# Side-chain swaps in a minibinder against signal peptidase I

The target was signal peptidase I from Eubacteriales, possibly a single domain of this enzyme, which cuts signal peptides from exported proteins.

Target sequence: MEPSYHNMQLVVLNKIDRLYQLGDVIAFQCKELNSVLVKRIVAGEGDTAYIRNGTLYVNGVESLFYPPEAFLYSGLLEEPIQLGKGEYLVIGDNLSESRDSRYPEVGVVKTGTIIGKICR

Starting minibinder, 89 residues: QNYDYALIFRLPSEKDDGSDVIIVPFRAPPKDLKKFVKELRKSLKKEVKGLTKKEAAEKIYDIVVKLGKENNVEIDEDAFLKEVKKVLQ

Structure prediction before any mutation:
């Protein structure tokens, strides 16, 4: 396989706006994977989230970020996770290939690991 | 001082050891940011095509520094060079 720029991804982060909201795409340092990951916030401070029958729920309400029954793998979200201050859950857009908060090596993302959020 | 933005380049890599990511802190007036990023994406797409990871890292450095100067963008060159060295090893 020939490496090429077509496979290179460029992401631009805003480090000024430190208010992380649902739907924001953030870059954060994942120590267990020794990598910087780029994922979407699907739940944040004070939320309780879980996956039931392949559907993501936040505070008992079906999340609008993904279709119902879209999750073939629930991981840690098979059981409800309650988020405290500075705590977020992130999910990648490609559910079948994304290593995200469903997995123990990522889990809950804490504010101190966040580098910034995507500029539009 | 404090940098308002960062560029992240994820290069193709056969290893999952973090060597495929380059992070470049930078400062720019908001009015210049959009033009800088647009020109950067255009140059990278054209000039990095077909390069190996190590060749791409060196080319990315040259392109970012050049376009930064042309667009009133202050690149953290010391941090950038450290990131490039990681990839070249």
């Amino acid at each position: 396989m020939e490496p090429s720029y077509h496979n290179m991804q460029l992401v631009v982060l805003n480090k000024i706006d430190r208010l992380y909201q649902l739907g924001d795409v953030i870059a954060f340092q994942c120590k267990e994977l020794n990598s910087v990951l780029v994922k979407r916030i699907v739940a944040g401070e004070g939320d309780t989230a879980y996956i039931r029958n392949g559907t993501l729920y936040v505070n008992g309400v079906e999340s609008l970020f993904y279709p119902p029954e879209a999750f073939l793998y629930s991981g840690l979200l098979e059981e409800p996770i309650q988020l405290g201050k500075g705590e977020y859950l992130v999910i990648g857009d490609n559910l079948s290939e994304s290593r995200d908060s469903r997995y123990p090596e990522v889990g809950v993302v804490k504010t101190g690991t966040i580098i910034g959020k995507i500029c539009r | 001082q404090n940098y308002d933005y960062a560029l992240i380049f994820r290069l193709p890599s056969e290893k999952d050891d973090g060597s495929d990511v380059i992070i470049v802190p930078f400062r720019a007036p908001p009015k210049d940011l959009k033009k800088f990023v647009k020109e950067l994406r255009k140059s990278l797409k054209k000039e990095v095509k077909g390069l190996t990871k190590k060749e791409a890292a060196e080319k990315i450095y040259d392109i970012v520094v050049k376009l930064g100067k042309e667009n009133n963008v202050e690149i953290d060159e010391d941090a950038f060079l450290k990131e490039v060295k990681k990839v070249l090893q």

The site centred on a largely hydrophobic target strand running from Gln9 to Asn14, flanked by Met8, Lys15 and Ile16, with the Ser35 to Lys39 strand nearby. All structures and binding changes were computational predictions, not measurements. Each mutant was compared with the baseline, the best design up to that point.

## 1. F26W, G50F, L51F

Binder Phe26 rested on target Val12, Gly50 grazed target Tyr5, and Leu51 had no stable contact. According to the model, these swaps likely had no net effect on binding, and they were not kept. The pose shifted, Trp26 and Phe50 found no steady partner, and Phe51 only brushed target Tyr5. The added aromatic bulk apparently went unused.

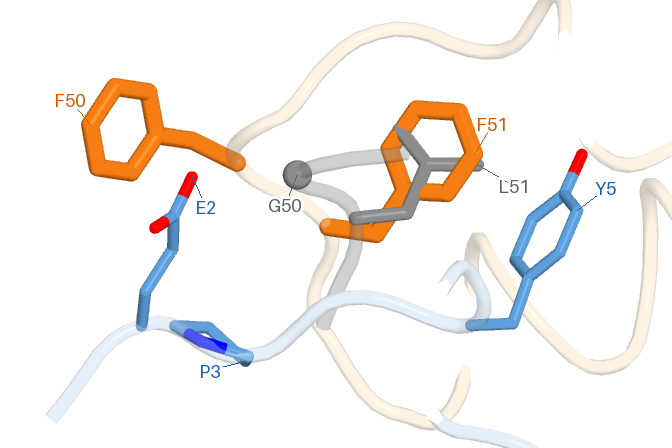
G50F and L51F near target Glu2, Pro3 and Tyr5, with the old binder overlaid on the new pose, old side chains gray, new ones orange and target residues blue. In every panel, a dashed line is a polar contact in that particular model; the text counts only contacts that most of the models share.

## 2. F9Y, L33Y, K45R, K49Q

Binder Phe9 lay against target Met8 and Leu10, binder Leu33 grazed target Cys119, and the two lysines met target Tyr5 and His6. Introduced into the baseline, the swaps impaired predicted binding. Tyr33 reached target Val12 and Cys119, but Tyr9 traded target Met8 for Gln9, and positions 45 and 49 disengaged. Binder Leu44 also left target Met8, so poorer cover of that methionine may have contributed.

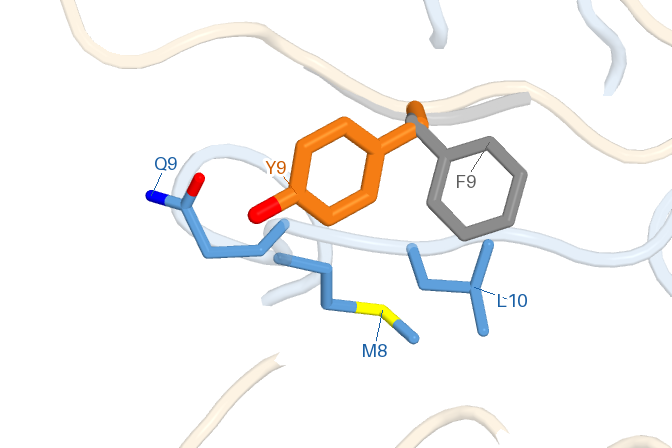
F9Y beside target Met8, Gln9 and Leu10.

## 3. A6K, I8F, D17E

Binder Ala6 and Ile8 made backbone hydrogen bonds to target Leu13 and Val11 respectively, while Asp17 had no steady partner. After these swaps, the binder was predicted to hold on far more loosely than the baseline. No reliable pose emerged. Larger side chains may have crowded the paired strands, though no single swap could be blamed.

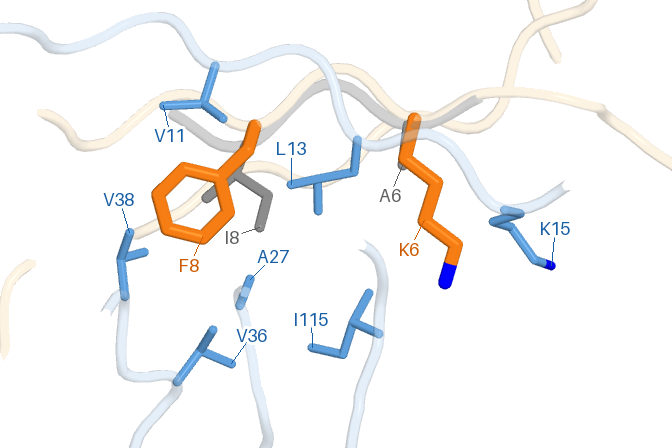
I8F and A6K among target Val11, Leu13, Lys15 and Val36.

## 4. V37K, R41M, K49E

Binder Val37 touched target Val12, Arg41 hydrogen-bonded to the backbone of target Leu10, and Lys49 touched target His6. With these swaps, predicted binding suffered. Lys37 and Met41 kept their neighbours, but the hydrogen bond and the His6 contact disappeared. Methionine's side chain cannot donate that bond, and a charge beside target Val12 was plausibly unfavorable.

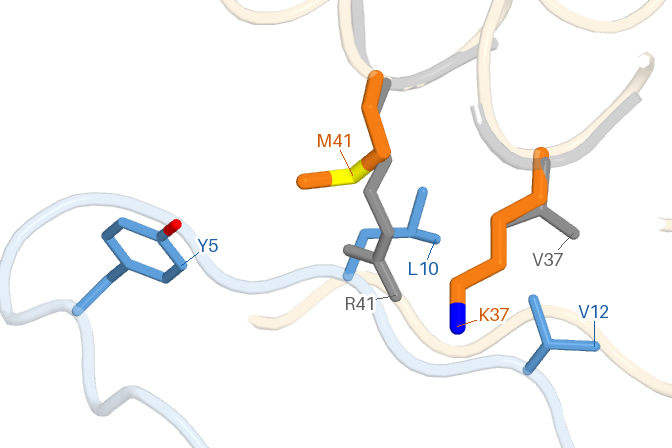
R41M and V37K near target Tyr5, Leu10 and Val12.

## 5. D4Y

Binder Asp4, just before the first strand, shared a backbone hydrogen bond with target Lys15 and leaned on Ile16. The model indicated that D4Y likely diminished binding greatly. The binder could not be placed with confidence, so the cause remained uncertain. This end of the strand pairing may not accommodate a large aromatic ring.

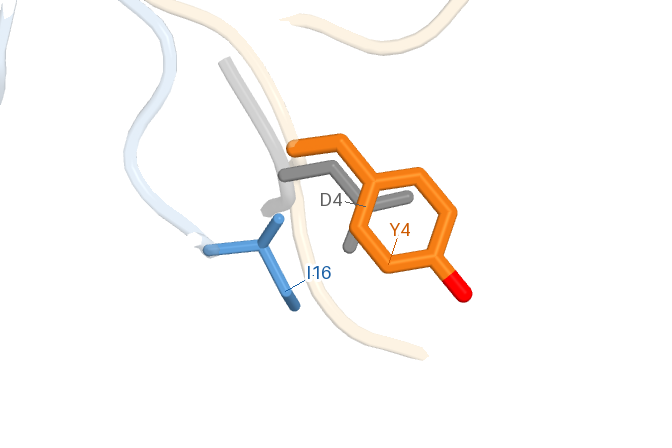
D4Y beside target Ile16.

## 6. L11F, R41K, L44R, K45R

Binder Leu11 touched target Met8, Arg41 bonded to target Leu10, Leu44 covered target Tyr5, Met8 and Leu10, and Lys45 met that same tyrosine. Placed in the baseline, these swaps weakened modelled binding. Phe11 added target Tyr5, and Arg44 bonded to the backbone of target Met8 but gave up its other partners. Lys41 lacked the old hydrogen bond, and Arg45 disengaged. The gains probably did not repay the lost packing along the helix.

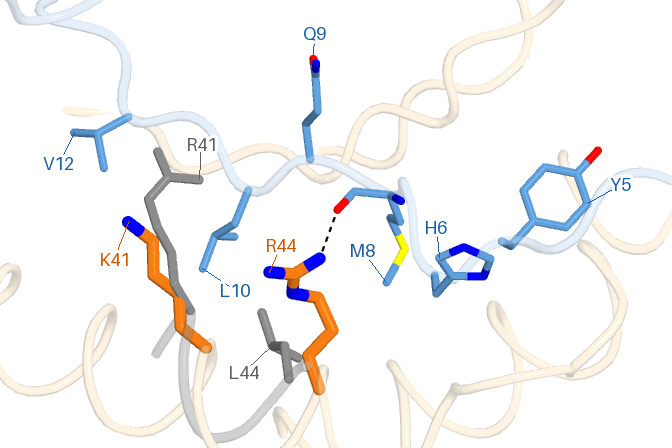
L44R and R41K near target Tyr5, Met8 and Leu10.

## 7. R10P, P12K, L44M

Binder Arg10 hydrogen-bonded to the backbones of target Gln9 and Val36, Pro12 touched target Asn7, and Leu44 covered target Tyr5, Met8 and Leu10. After the swaps, the predicted hold was far looser than the baseline's, with no dependable pose. Proline lacks a backbone NH and could have broken the strand pairing at position 10, although that swap was not isolated.

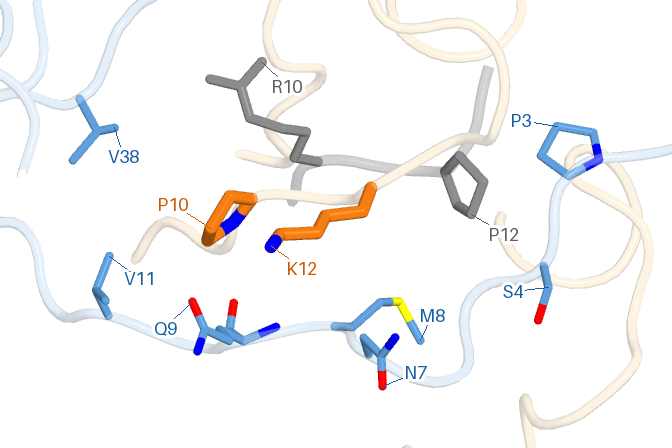
R10P and P12K near target Asn7, Met8 and Gln9.

## 8. R10E, V21T, L40I

Binder Arg10 linked target Gln9 and Val36, Val21 grazed that valine, and Leu40 sat on target Leu10. For this mutant, computed binding declined. Glu10 kept the strand pairing but lost the bond to target Val36, while Thr21 and Ile40 behaved like their predecessors. A new salt bridge from binder Asp16 to target Lys39 did not compensate, perhaps because a carboxylate at position 10 suited the nearby valines poorly.

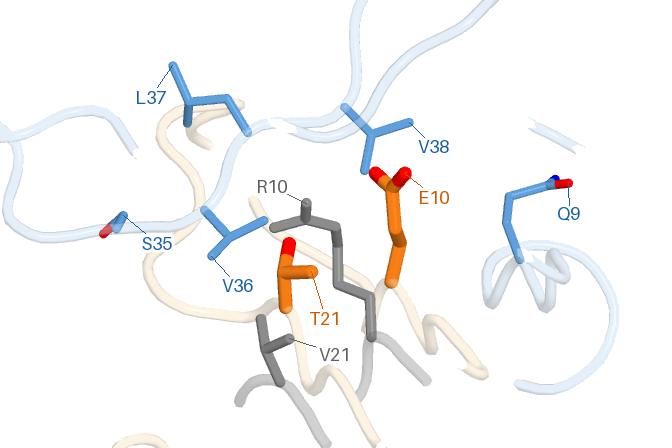
R10E and V21T near target Gln9, Val36 and Val38.

## 9. D4P, R10I, V21T

Binder Asp4 met target Lys15 and Ile16, Arg10 bonded to target Gln9 and Val36, and Val21 skimmed that valine. From what the model said, the swaps likely enhanced binding, and this mutant became the baseline.

Pro4 and Ile10 preserved the backbone pairing, Ile10 also lay against target Gln9, and Thr21 settled onto target Val36. Isoleucine favors strands and proline restricts loop motion, so the pairing segment may have been better preorganized. The credit belonged to the group.

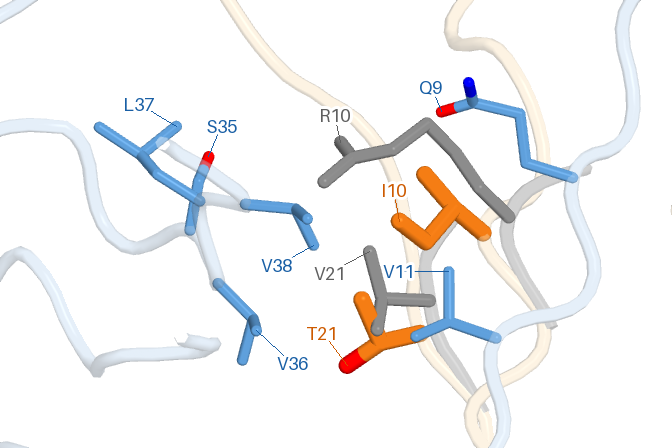
R10I and V21T near target Gln9, Val11 and Val36.

## 10. L44M

In the new baseline, binder Leu44 touched target Met8. Swapped in alone, L44M did not appreciably alter predicted binding and was not kept. Met44 made the same contact, suggesting that either hydrophobic side chain served.

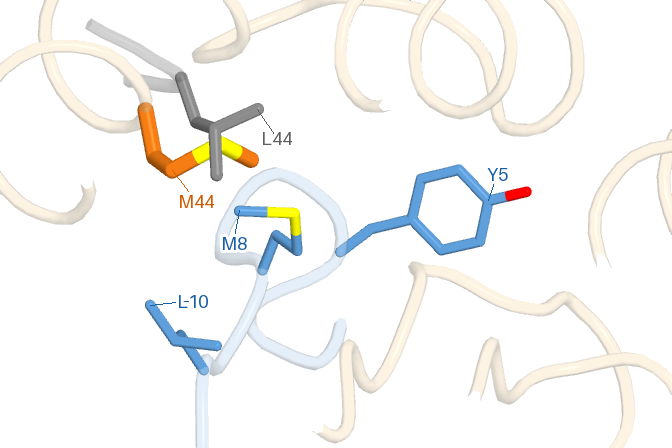
L44M near target Tyr5, Met8 and Leu10.

## 11. I8L

Binder Ile8 paired with the backbone of target Val11 and touched Leu13. After I8L, the binder was predicted to hold the target more tightly, and the swap joined the baseline. Leu8 kept those interactions and added packing against target Val11 and Val36. Moving the branch one carbon outward probably fitted the hydrophobic surface between the target strands better, without extra volume.

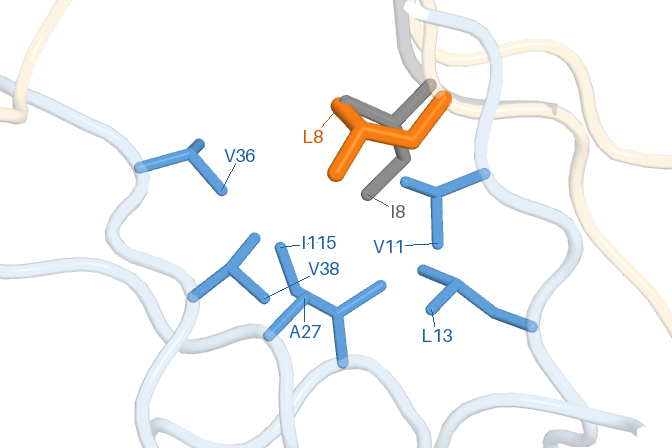
I8L among target Val11, Leu13 and Val36.

## 12. L44M

Binder Leu44 still rested on target Met8, now with Leu8 in the baseline. On repeating L44M, modelled binding was essentially unaffected, so leucine stayed. Met44 kept the contact, though binder Leu8 lost its packing on target Val11. Methionine again seemed merely tolerated.

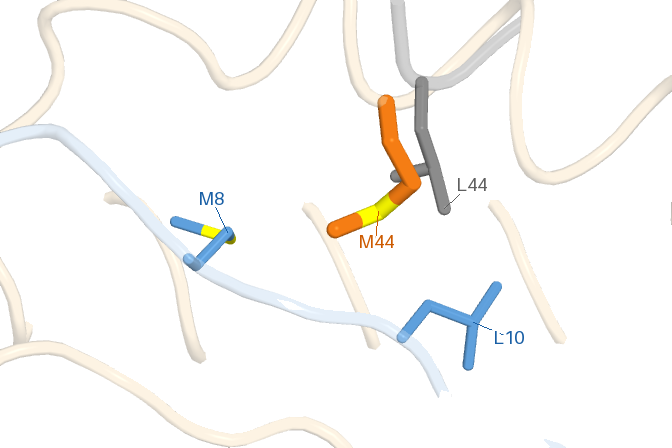
L44M beside target Met8 and Leu10.

## 13. Y5F, L44M, K53I

Binder Tyr5 touched target Cys119, Leu44 touched target Met8, and Lys53 grazed the target's own Tyr5. By the model's account, the combination likely diminished binding sharply. Phe5 added target Val12 and Asn14, and Met44 added target Leu10. However, binder Leu8 left target Leu13 and Val36, and binder Phe26 left target Val12. Those central losses may have outweighed the gains.

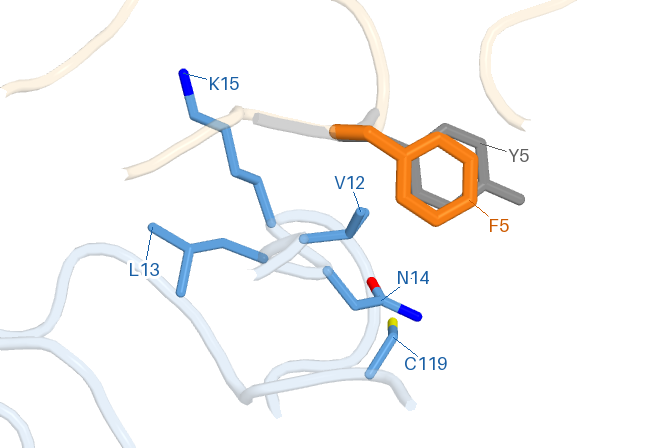
Y5F near target Val12, Asn14 and Cys119.

## 14. Y5A, L8M, T21G, L40Q

Binder Tyr5, Thr21 and Leu40 touched target Cys119, Val36 and Leu10 respectively, and Leu8 nestled among target Val11, Leu13 and Val36. Put into the baseline, the swaps severely impaired predicted binding. The pose moved, and although binder Met8 reached target Ala27 and Val38, Ala5 and Gly21 made only glancing contact. Trimming those side chains and setting polar Gln40 against target Leu10 probably reduced hydrophobic burial.

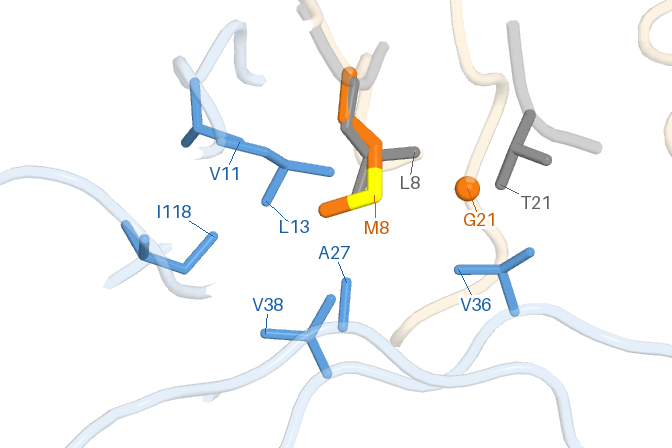
L8M and T21G near target Val11, Leu13, Ala27 and Val36.

## 15. Y5F, G18L, P29S, K35R

Binder Tyr5 touched target Cys119 and Gly18 brushed target Ser35, while Pro29 and Lys35 had no lasting contacts. After these swaps, the computed hold was tighter, and all four were carried forward.

Leu18 reached target Leu33, Phe5 stayed on target Cys119, and Ser29 and Arg35 remained unengaged. The new leucine contact was a plausible but unisolated cause. Y5F had now accompanied both a loss and a gain, leaving its own effect unclear.

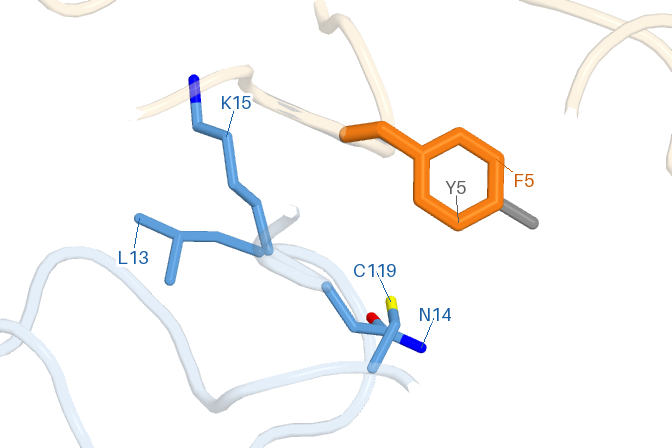
Y5F near target Leu13, Asn14, Lys15 and Cys119.

## 16. K53I

Binder Lys53, on the second helix, only skimmed target Tyr5. As for K53I, predicted binding was about unchanged, and the baseline stood. Ile53 made no steady contact, consistent with a peripheral position. The large drop in mutant 13 therefore seemed to depend on its particular combination or background.

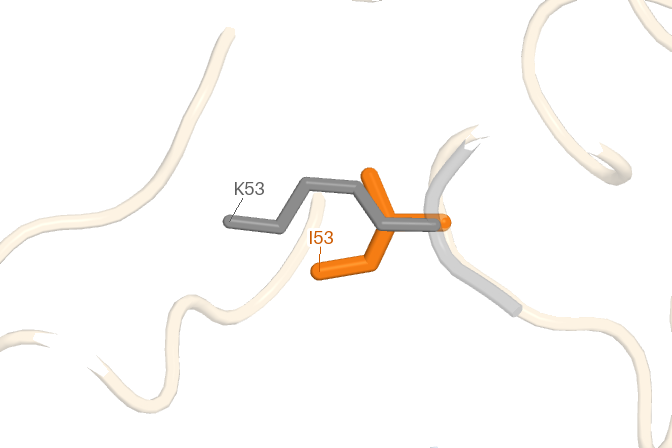
K53I, with no target residue near enough to draw.

## 17. E14P, K15N, D16R

In this binder loop, Glu14 touched target Pro3, while Lys15 and Asp16 had no stable partners. The model suggested that the swaps likely enhanced binding, and they entered the baseline.

The new residues hardly engaged, with Arg16 just grazing target Asn7 and Gln9. Neighbouring binder Asp17, however, gained a backbone hydrogen bond to target Ser35 and contact with Leu37, and binder Pro12 moved onto target Met8. The benefit was probably indirect, through a reshaped loop.

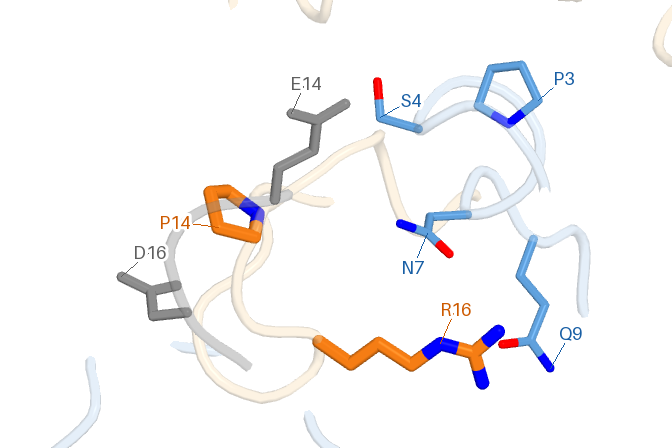
E14P and D16R near target Pro3, Ser4, Asn7 and Gln9.

## 18. P4D, L8M, I10R

Binder Pro4, Leu8 and Ile10 paired with the backbones of target Lys15, Val11 and Gln9 respectively. Swapped into the baseline, the changes reduced predicted binding. All those bonds survived, and binder Met8 and Arg10 even added target Val38, so the contacts did not explain the decline.

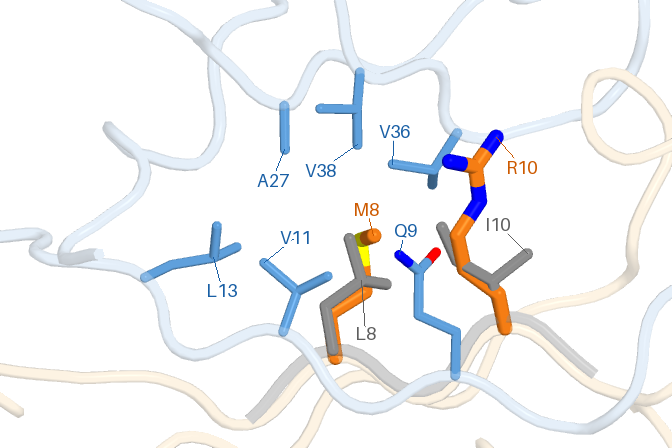
L8M and I10R near target Gln9, Val11, Leu13 and Val38.

## 19. P4D, L18F, L33I

Binder Pro4 met target Lys15 and Ile16, Leu18 touched target Leu33, and the binder's own Leu33 had no steady partner. After the swaps, the binder was expected to hold on more loosely than the baseline. Contacts at those positions were unchanged and offered no explanation. P4D recurred from mutant 18, hinting that proline's rigidity mattered.

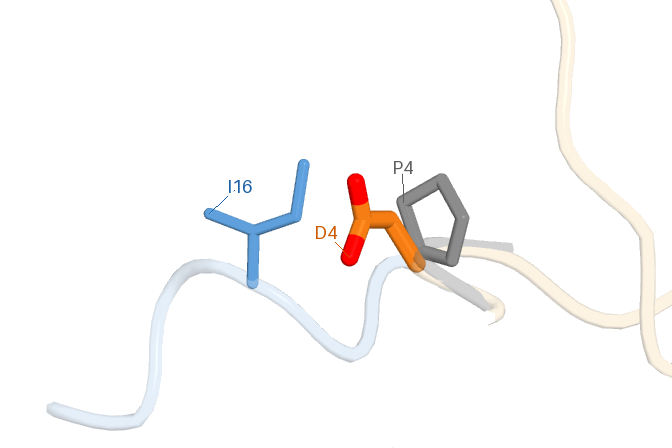
P4D beside target Ile16.

## The final design and what the target wants

Mutant 17 was the best design, with predicted binding far better than the start and a confidently modelled interface. It carried D4P, Y5F, I8L, R10I, E14P, K15N, D16R, G18L, V21T, P29S and K35R.

Final sequence: QNYPFALLFILPSPNRDLSDTIIVPFRASPKDLKRFVKELRKSLKKEVKGLTKKEAAEKIYDIVVKLGKENNVEIDEDAFLKEVKKVLQ

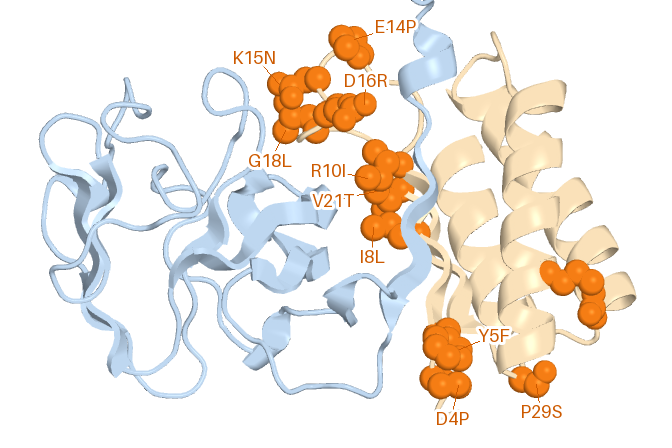
The final complex, with the target pale blue, the binder pale orange and side chains changed from the start as orange spheres.

The predictions favored a binder strand whose positions 4, 6, 8 and 10 paired with the backbones of target Lys15, Leu13, Val11 and Gln9. Leucine at 8, against target Val11, Leu13 and Val36, was the only gain traced to a single swap. Proline at 4 and isoleucine at 10 were favored within groups, alongside a small Ala6 and aromatic rings at 5 and 9.

Around that strand, the preferred binder covered target Val12, Leu10 and Met8 with the aliphatic helix residues Val37, Leu40, Leu44 and Val48, while Arg41 bonded to the backbone of target Leu10. Binder Leu18 and Thr21 rested on target Leu33 and Val36. Binder Asp17 supplied a polar anchor, with a salt bridge to target Lys39 and hydrogen bonds to target Ser35 and Arg99.

The predictions argued most directly against tyrosine at binder position 4. Grouped swaps also cautioned against bulk at 6 and 8, proline or glutamate at 10, trimming 5 and 21, and polar or charged residues at 37, 40 and 44.